Antibody variants against a DUF190 domain-containing protein

The surface this antibody covers is mostly helical, with a positively charged stretch, an acidic stretch, and alanines and prolines offering small nonpolar footholds. It belongs to a DUF190 domain-containing protein from the Terrabacteria group, and the binder is an Fv, a pair of heavy and light variable domains. All structures here are computed, so every effect on binding is a prediction rather than a measurement.

The target sequence: MSDGLRLTAFVSDSDLWHHKPVYHEIVRRAQKAGLAGASAFRGIEGYGATGRIHTTRILSLADELPTIVIIVDTRAKIEAFLPQLDELIPGGLATLEPVEILHFSAARQRRAM

The starting Fv: VH: QVQLVQSGAEVKKPGSSVKVSCKASGGNFTDFDIHWVRQAPGQGLEWIGRIDNDNGETNYNQKFKGRATITADKSTSTAYMELSSLRSEDTAVYYCAREPSTEPGLLRYWGQGTLVTVSS VL: QIQLTQSPSSLSASVGDRVTITCSASSSVIFIYWYQQKPGKAPKAWIYYTSSLQSGVPSRFSGSGSGTDYTLTISSLQPEDFATYYCQQSRRGIYTFGGGTKVEIK

The two are predicted to dock like this:
Amino acid sequence: MSDGLRLTAFVSDSDLWHHKPVYHEIVRRAQKAGLAGASAFRGIEGYGATGRIHTTRILSLADELPTIVIIVDTRAKIEAFLPQLDELIPGGLATLEPVEILHFSAARQRRAM
Amino acid sequence: QVQLVQSGAEVKKPGSSVKVSCKASGGNFTDFDIHWVRQAPGQGLEWIGRIDNDNGETNYNQKFKGRATITADKSTSTAYMELSSLRSEDTAVYYCAREPSTEPGLLRYWGQGTLVTVSS
Amino acid sequence: QIQLTQSPSSLSASVGDRVTITCSASSSVIFIYWYQQKPGKAPKAWIYYTSSLQSGVPSRFSGSGSGTDYTLTISSLQPEDFATYYCQQSRRGIYTFGGGTKVEIK
Repeated sequence: MSDGLRLTAFVSDSDLWHHKPVYHEIVRRAQKAGLAGASAFRGIEGYGATGRIHTTRILSLADELPTIVIIVDTRAKIEAFLPQLDELIPGGLATLEPVEILHFSAARQRRAM
Repeated sequence: QVQLVQSGAEVKKPGSSVKVSCKASGGNFTDFDIHWVRQAPGQGLEWIGRIDNDNGETNYNQKFKGRATITADKSTSTAYMELSSLRSEDTAVYYCAREPSTEPGLLRYWGQGTLVTVSS
Repeated sequence: QIQLTQSPSSLSASVGDRVTITCSASSSVIFIYWYQQKPGKAPKAWIYYTSSLQSGVPSRFSGSGSGTDYTLTISSLQPEDFATYYCQQSRRGIYTFGGGTKVEIK
């Protein structure tokens, strides 16, 4: 077991970076930085700083849905990644949560930097 | 060893264009961004823009949008900055700098600088 | 785009003095980066992620701050610390530098 952080970035599926969704760019940059993994999850309903609810249940409100991106890795790797979020996220929040990481063995090589 | 080697000094007339090159060595060219920063005589640092060497995406300081063009050639590991419609206030040392993917936000390595003089 | 205001624009201090340079952002940022530049030379990366020293940077240097207010401190000024120091931020992929602080040794 090892110390780690869970990074959770809260974005809208309509947030853009060079005409691409911000959640996609976060995942791409995490991969290039050698993080162990990144997963994007699309919300079905939520609200943010505007207070307006967005929901898949109503077609006219089915845009700007909340999307979260979760990344778990060592504290050092997560902290080194935070400036990417400063670049990419237009407004909102990200949370950092201490975690214990359990590694289940596979035939896969450790990623080198 | 990481190195950024820039093209030589240039003297230009107002209204012309200049293209400065920056050859990167050390590491995989597509794993980092190249930034361009200038410094007029006796003045501070001014960011011009950047390029993602992997996908060619660029961001520019609004002041230079429409005049500056940043490109990269993966096959030669060389980035370029072209500034058009030159004026005397464009006289400056132009630096390229490397932002590694492992230290995002940091302009870690700098070229030697290229003096561009714009005079009539 | 976010403006960074450095203060003072220049200072003179004696060897051994504690020197503090401030960098104030027009809106909140998460990280500030610092560069040292000596006359006739390219800037050198000095402090990253607000408080982390680059390899080879003496421990008399430190960085701190959050939100809009950041500092670089030299605990005991040495003759080799004569230089101009710049802060920098990268919010939203638009990089800006502070105006610089010239440190002169008496």

Numbering runs sequentially along each chain and follows no antibody scheme. Binder residues are marked heavy or light, and unmarked residues are the target's.

At the start, heavy D52, D54 and E57 in CDR-H2 form salt bridges with the target's R28, K32 and K20, while heavy R50 pairs with E87. CDR-H3 and the light chain cover the stretch from A80 to P90. Each variant is compared with the baseline, meaning the best design so far.

What does light R92D do in CDR-L3? It is expected to hurt. The arginine rests against P90, and its backbone hydrogen bonds to the backbones of D86 and E87. The variant has no reliable pose, but repulsion between aspartate and those acidic residues is a plausible cause.

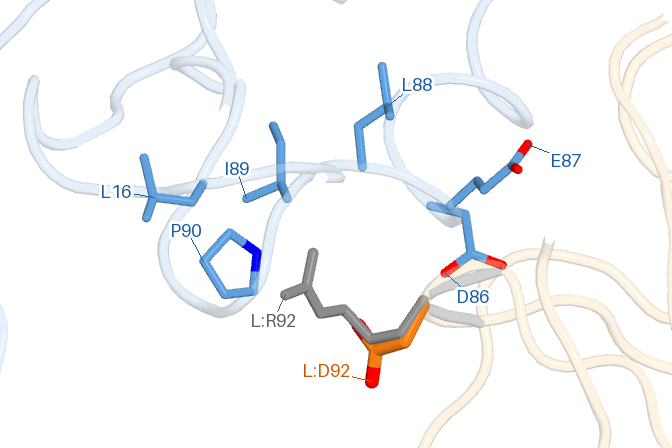
Light R92D is overlaid on the earlier pose, with the old side chain gray, the new one orange, and target residues including D86, E87 and P90 blue. These views use one predicted model apiece and draw its polar contacts as dashes; the text goes by what most predictions agree on, which may be fewer bonds.

How does heavy P104L fare in CDR-H3? It is expected to hurt badly. The proline sits against P83 and Q84, and with leucine the complex cannot be placed with confidence. The compact ring may suit this space or hold the loop in shape.

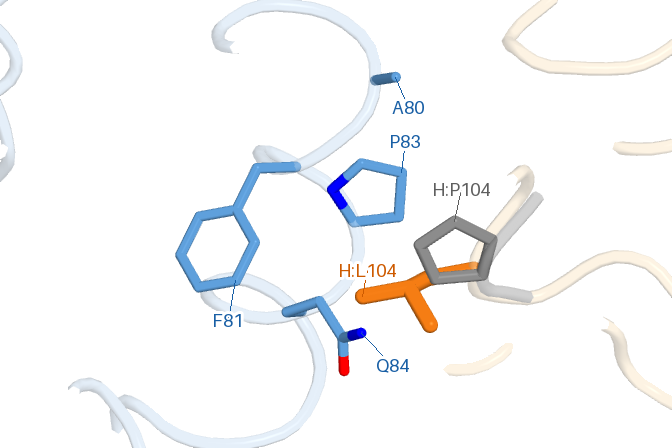
Heavy P104L is laid onto the earlier pose beside target A80, P83 and Q84.

What about a larger ring in CDR-L1, with light F31W? Predicted binding stays about the same, so the baseline stands. Phenylalanine lies against L82 and P83, whereas tryptophan meets E79 and P83 and hydrogen bonds to the E79 backbone. Light I30 picks up L82, suggesting an even trade.

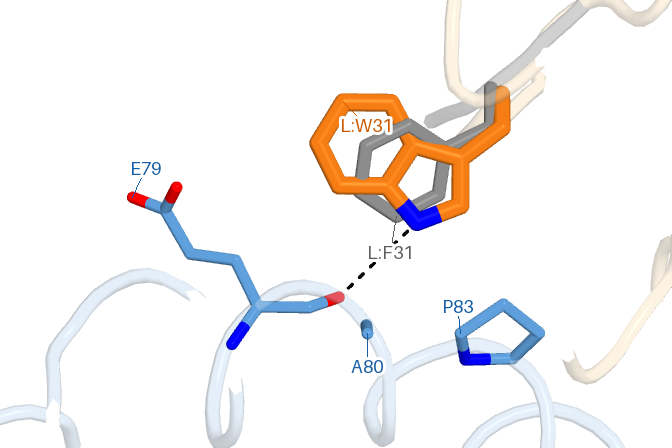
Light F31W appears near target E79, A80 and P83, with the old binder laid onto the new pose.

Does light R92N change the picture? This neutral replacement is expected to hurt, and it yields no trustworthy pose. Added negative charge therefore cannot explain both results at this position. The arginine itself probably contributes, perhaps through its contact with P90.

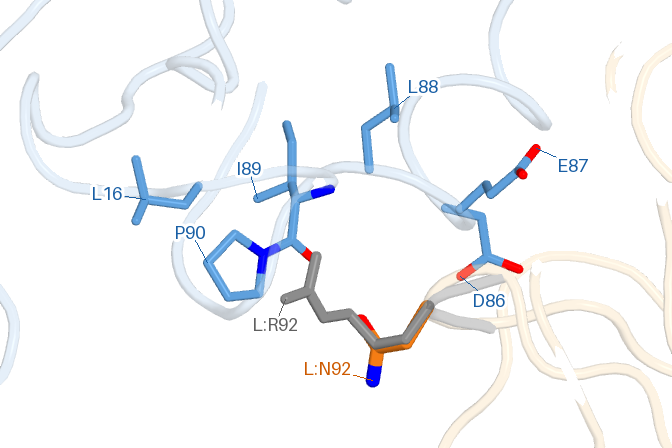
Light R92N is overlaid on the earlier pose near target D86, E87 and P90.

What happens with heavy T102F? The mutation is expected to hurt. Threonine only grazes A80, and the variant's placement is uncertain. A large ring may not fit here, though the contacts do not settle the matter.

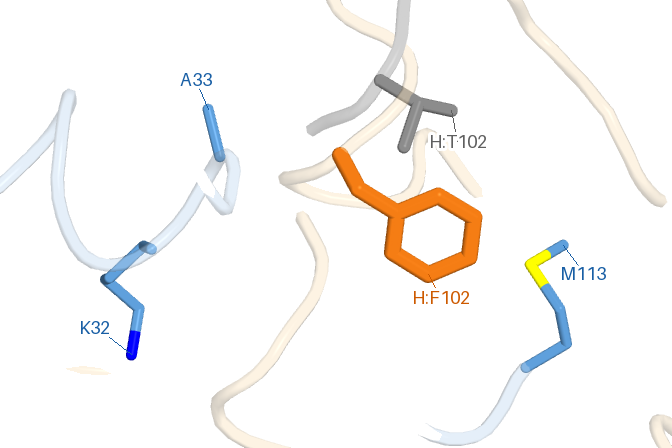
Heavy T102F is shown with target K32, A33 and M113.

What follows from reversing a charge with light R91E? The reversal is expected to hurt. Arginine forms a salt bridge with D86 and hydrogen bonds to the backbones of D86, I89 and P90. No dependable pose emerges, but glutamate cannot donate such bonds and would presumably repel D86.

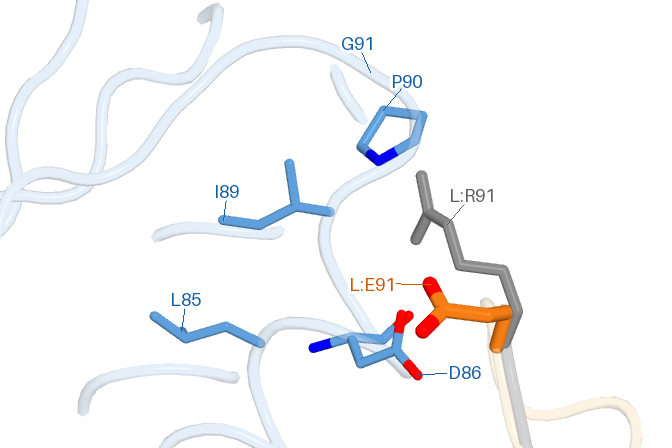
Light R91E is laid onto the earlier pose beside target D86, I89 and P90.

How does light G93Y compare? It is expected to hurt a great deal. Glycine only brushes W17 and E87, and the tyrosine variant has no clear pose. The loop may need glycine's small size or its unusual backbone freedom.

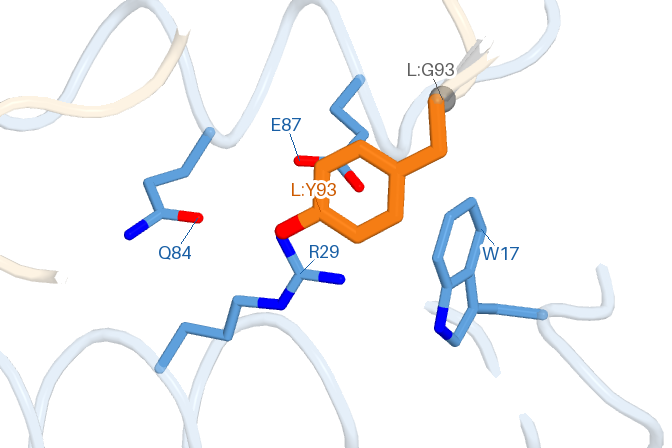
Light G93Y is overlaid on the earlier pose among target W17, R29, Q84 and E87.

What if light F31L removes the aromatic ring? Little change is expected, and the mutation is not kept. The pose shifts, and leucine contacts A80 in place of L82 and P83. Light I30 moves from D86 to L82, while light R92 gains a salt bridge with D86, so the neighbors appear to compensate.

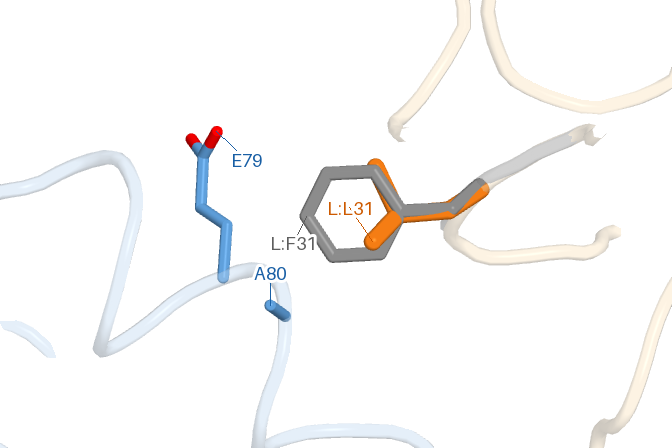
Light F31L appears by target E79 and A80, with the old binder laid onto the new pose.

What does light Y49I do in CDR-L2? It is expected to help, and it joins the baseline. Tyrosine lies against A80 and P83 and hydrogen bonds to the A80 backbone. Isoleucine keeps only the P83 contact, but light Y48 takes over the bond to A80. The smaller side chain may let its neighbor settle closer.

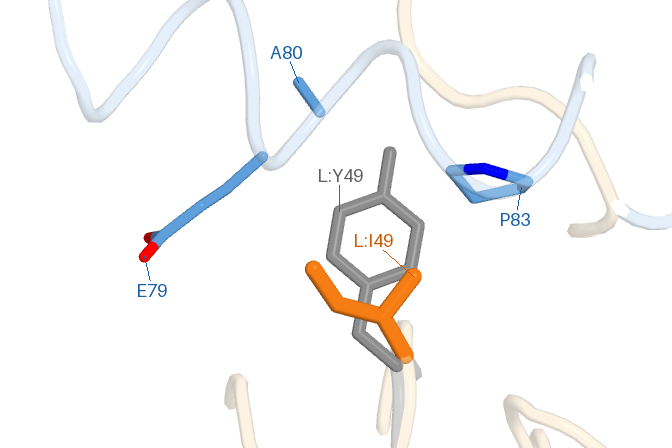
Light Y49I is shown with target E79, A80 and P83.

How does heavy P104L behave on this new baseline? Again it is expected to hurt, though less severely. Leucine holds on to Q84 but loses P83, and heavy T30 and D31 lose their polar links to K32. An unfavorable approach of heavy R50 to R29 also disappears, evidently without making up the loss. The proline may help seat the wider heavy chain surface.

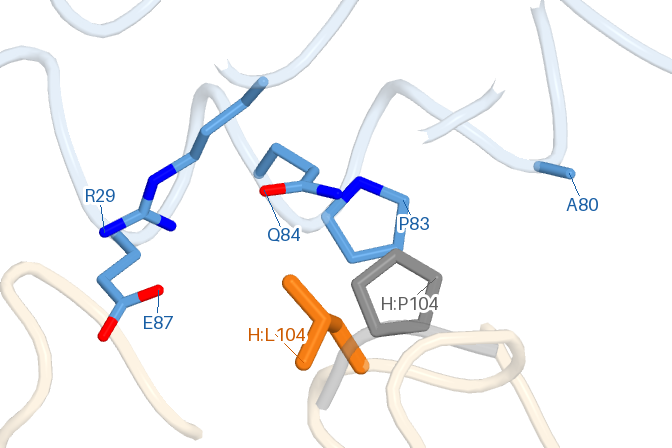
Heavy P104L is shown among target R29, P83, Q84 and E87.

What is the effect of light R91Y? Tyrosine is expected to hurt. It rests on P90 but gives up arginine's salt bridge and its bonds to the target backbone. Hydrogen bonds from light R92 to D86 and heavy E57 to W17 also vanish, losses that seem to outweigh a new contact between heavy T102 and A33.

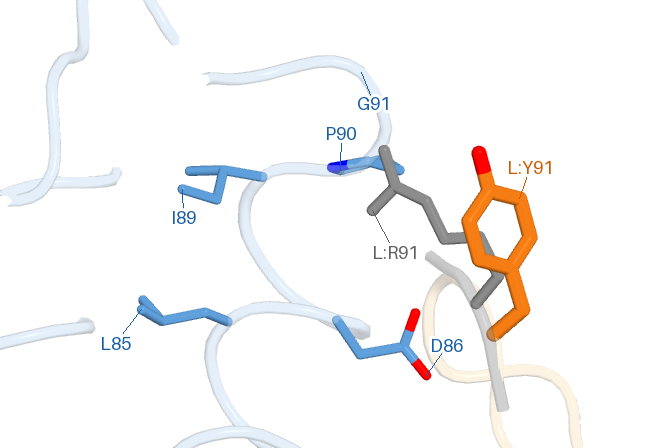
Light R91Y is shown beside target D86, I89 and P90.

Does adding a positive charge with light I30K matter? It is expected to make little difference, and isoleucine stays. Both side chains lie against D86, which light F31 also touches in the variant. Lysine forms no salt bridge, a reminder that nearby opposite charges do not always pair.

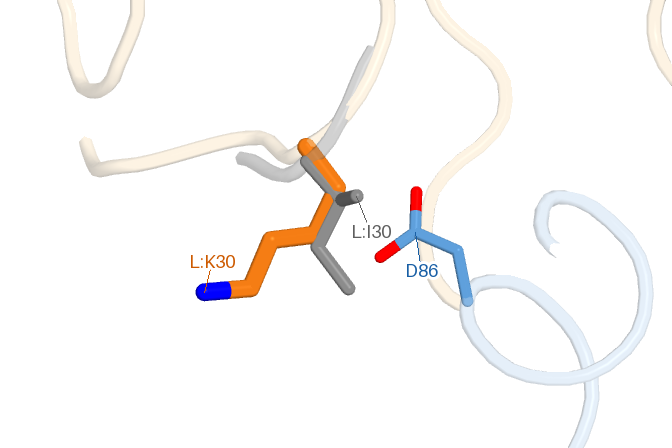
Light I30K is shown next to target D86.

How does heavy S101F fare? It is expected to help and is carried forward. Serine scarcely reaches K32, A33 and Q84, whereas phenylalanine presses against these and R29, with a hydrogen bond from its backbone to Q84. Arginine and lysine have long nonpolar stems that a ring can cover. That packing apparently outweighs the lost salt bridges from heavy D31 to K32 and heavy D52 to R28.

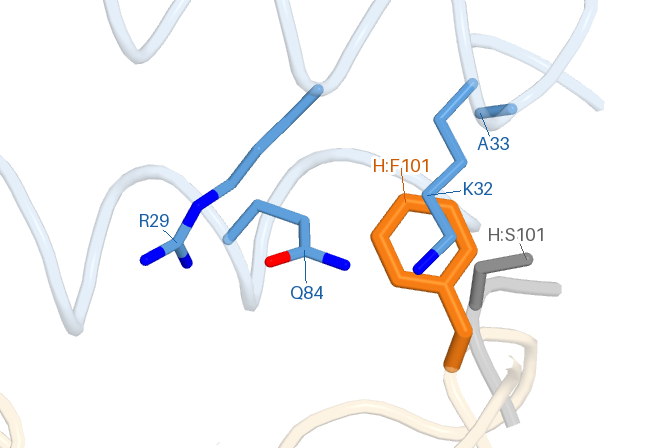
Heavy S101F is shown among target R29, K32, A33 and Q84.

What about a shorter polar side chain, with light R91N? It is expected to hurt severely. Asparagine retains only a hydrogen bond to D86, and salt bridges gained from heavy D52 and D54 to R28 do not rescue it. Together with glutamate and tyrosine, this suggests that the site favors arginine's combination of reach, positive charge and hydrogen bond donors.

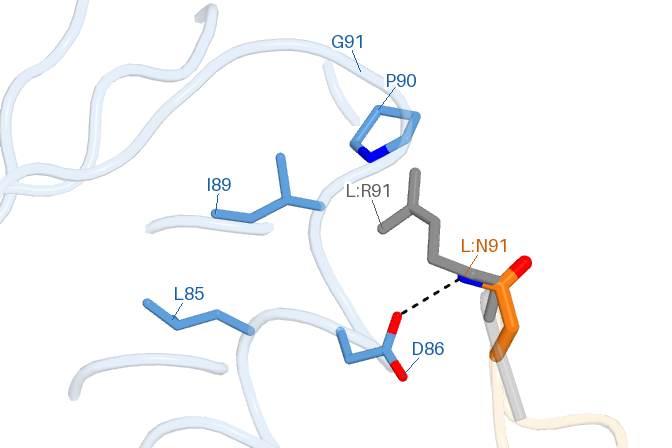
Light R91N is shown with target D86, I89 and P90.

What comes of light S90V? Valine is expected to help, and it enters the baseline. Serine skims D86 and E87, and valine is just as marginal against P83 and D86, but the pose shifts. The salt bridges from heavy D31 to K32 and heavy D52 to R28 return, although heavy D52 also nears the acidic E25. Heavy N59 loses its bond to H18, and heavy F101 loses its packing against R29 and A33. The benefit may be indirect, arising from how the Fv sits.

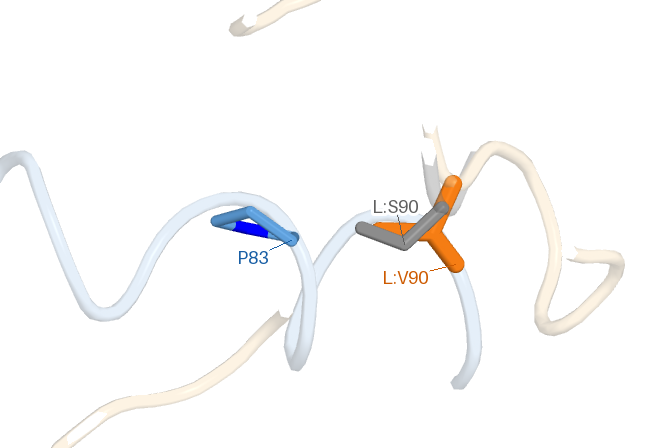
Light S90V appears near target P83, with the old binder laid onto the new pose.

How does light G93N turn out? It is expected to hurt sharply. Glycine makes only a glancing contact with E87, and the variant cannot be positioned reliably. With both asparagine and tyrosine so costly, tight space or loop geometry is a likely explanation.

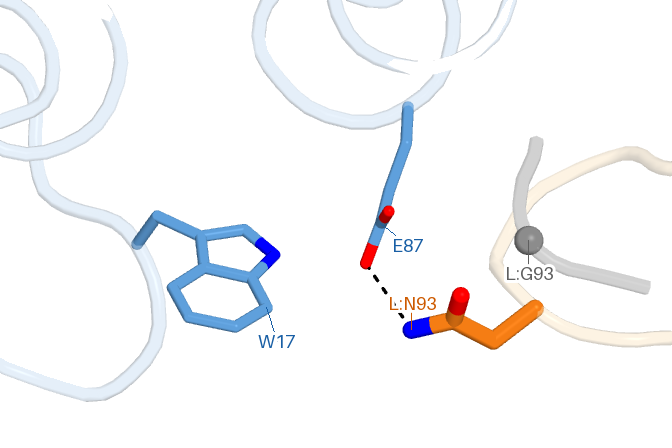
Light G93N is shown with target W17 and E87.

What does heavy D33F do in CDR-H1? The swap is expected to help, and the baseline takes it on. Aspartate has no consistent target contact, while phenylalanine lightly brushes R29 and Q84, and heavy P104 gains contact with A80. These modest changes explain little, though the ring may support the neighboring loops or replace a poorly satisfied charge.

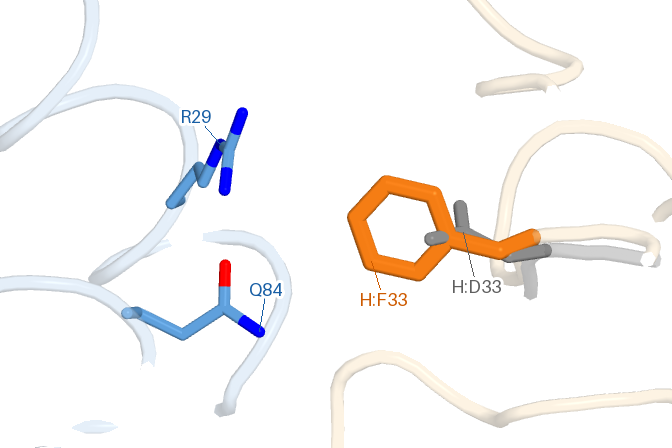
Heavy D33F is shown beside target R29 and Q84.

What does the same swap do nearby, as heavy D31F? It is expected to be roughly neutral, so aspartate remains. A salt bridge with K32 gives way to packing against the same lysine, and the two seem to be of similar value.

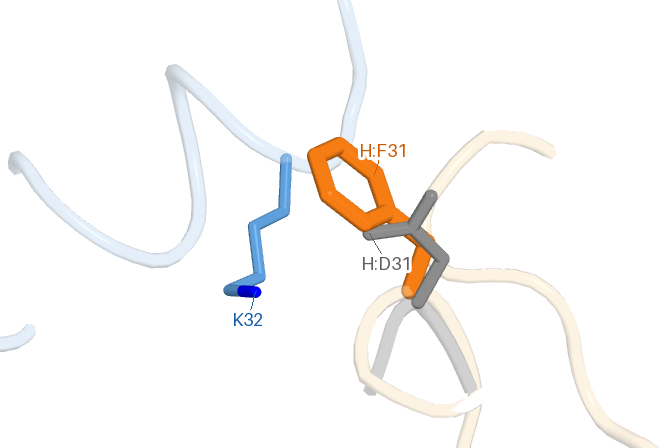
Heavy D31F is shown next to target K32.

The best design overall combines light Y49I and S90V with heavy S101F and D33F. It is predicted to bind far better than the start, and its interface is modeled with confidence.

Its sequence: VH: QVQLVQSGAEVKKPGSSVKVSCKASGGNFTDFFIHWVRQAPGQGLEWIGRIDNDNGETNYNQKFKGRATITADKSTSTAYMELSSLRSEDTAVYYCAREPFTEPGLLRYWGQGTLVTVSS VL: QIQLTQSPSSLSASVGDRVTITCSASSSVIFIYWYQQKPGKAPKAWIYITSSLQSGVPSRFSGSGSGTDYTLTISSLQPEDFATYYCQQVRRGIYTFGGGTKVEIK

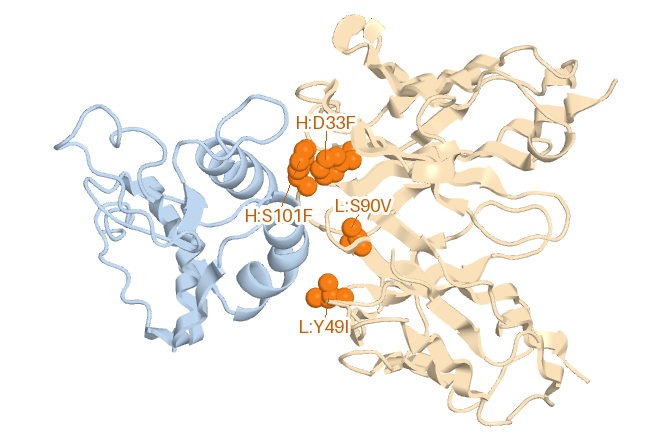
The final complex shows the target in pale blue and the binder in pale orange, with side chains that differ from the start as orange spheres.

On the target's acidic stretch, the predictions favor arginine at light 91 to pair with D86, another at light 92 with its backbone bonded to D86, and glycine at light 93. Nonpolar side chains suit the helix around A80, P83 and Q84, with proline preferred at heavy 104 and isoleucine over tyrosine at light 49. Light 30 and 31 also pack here but tolerate the substitutions tried.

On the basic stretch, the favored design pairs heavy D31, D52 and D54 with R28 and K32, and in its final model heavy F101 lies against R29 and K32. Heavy R50 and N59 hold E87, and heavy E57 meets W17 and H18, although no variant tests CDR-H2. Phenylalanine at heavy 33 and valine at light 90 are favored despite little direct contact.

The predictions argue against replacing either CDR-L3 arginine, adding a side chain at light 93, or putting leucine at heavy 104. Aromatic bulk needs careful placement, since the ring that is expected to help at heavy 101 is expected to hurt at heavy 102.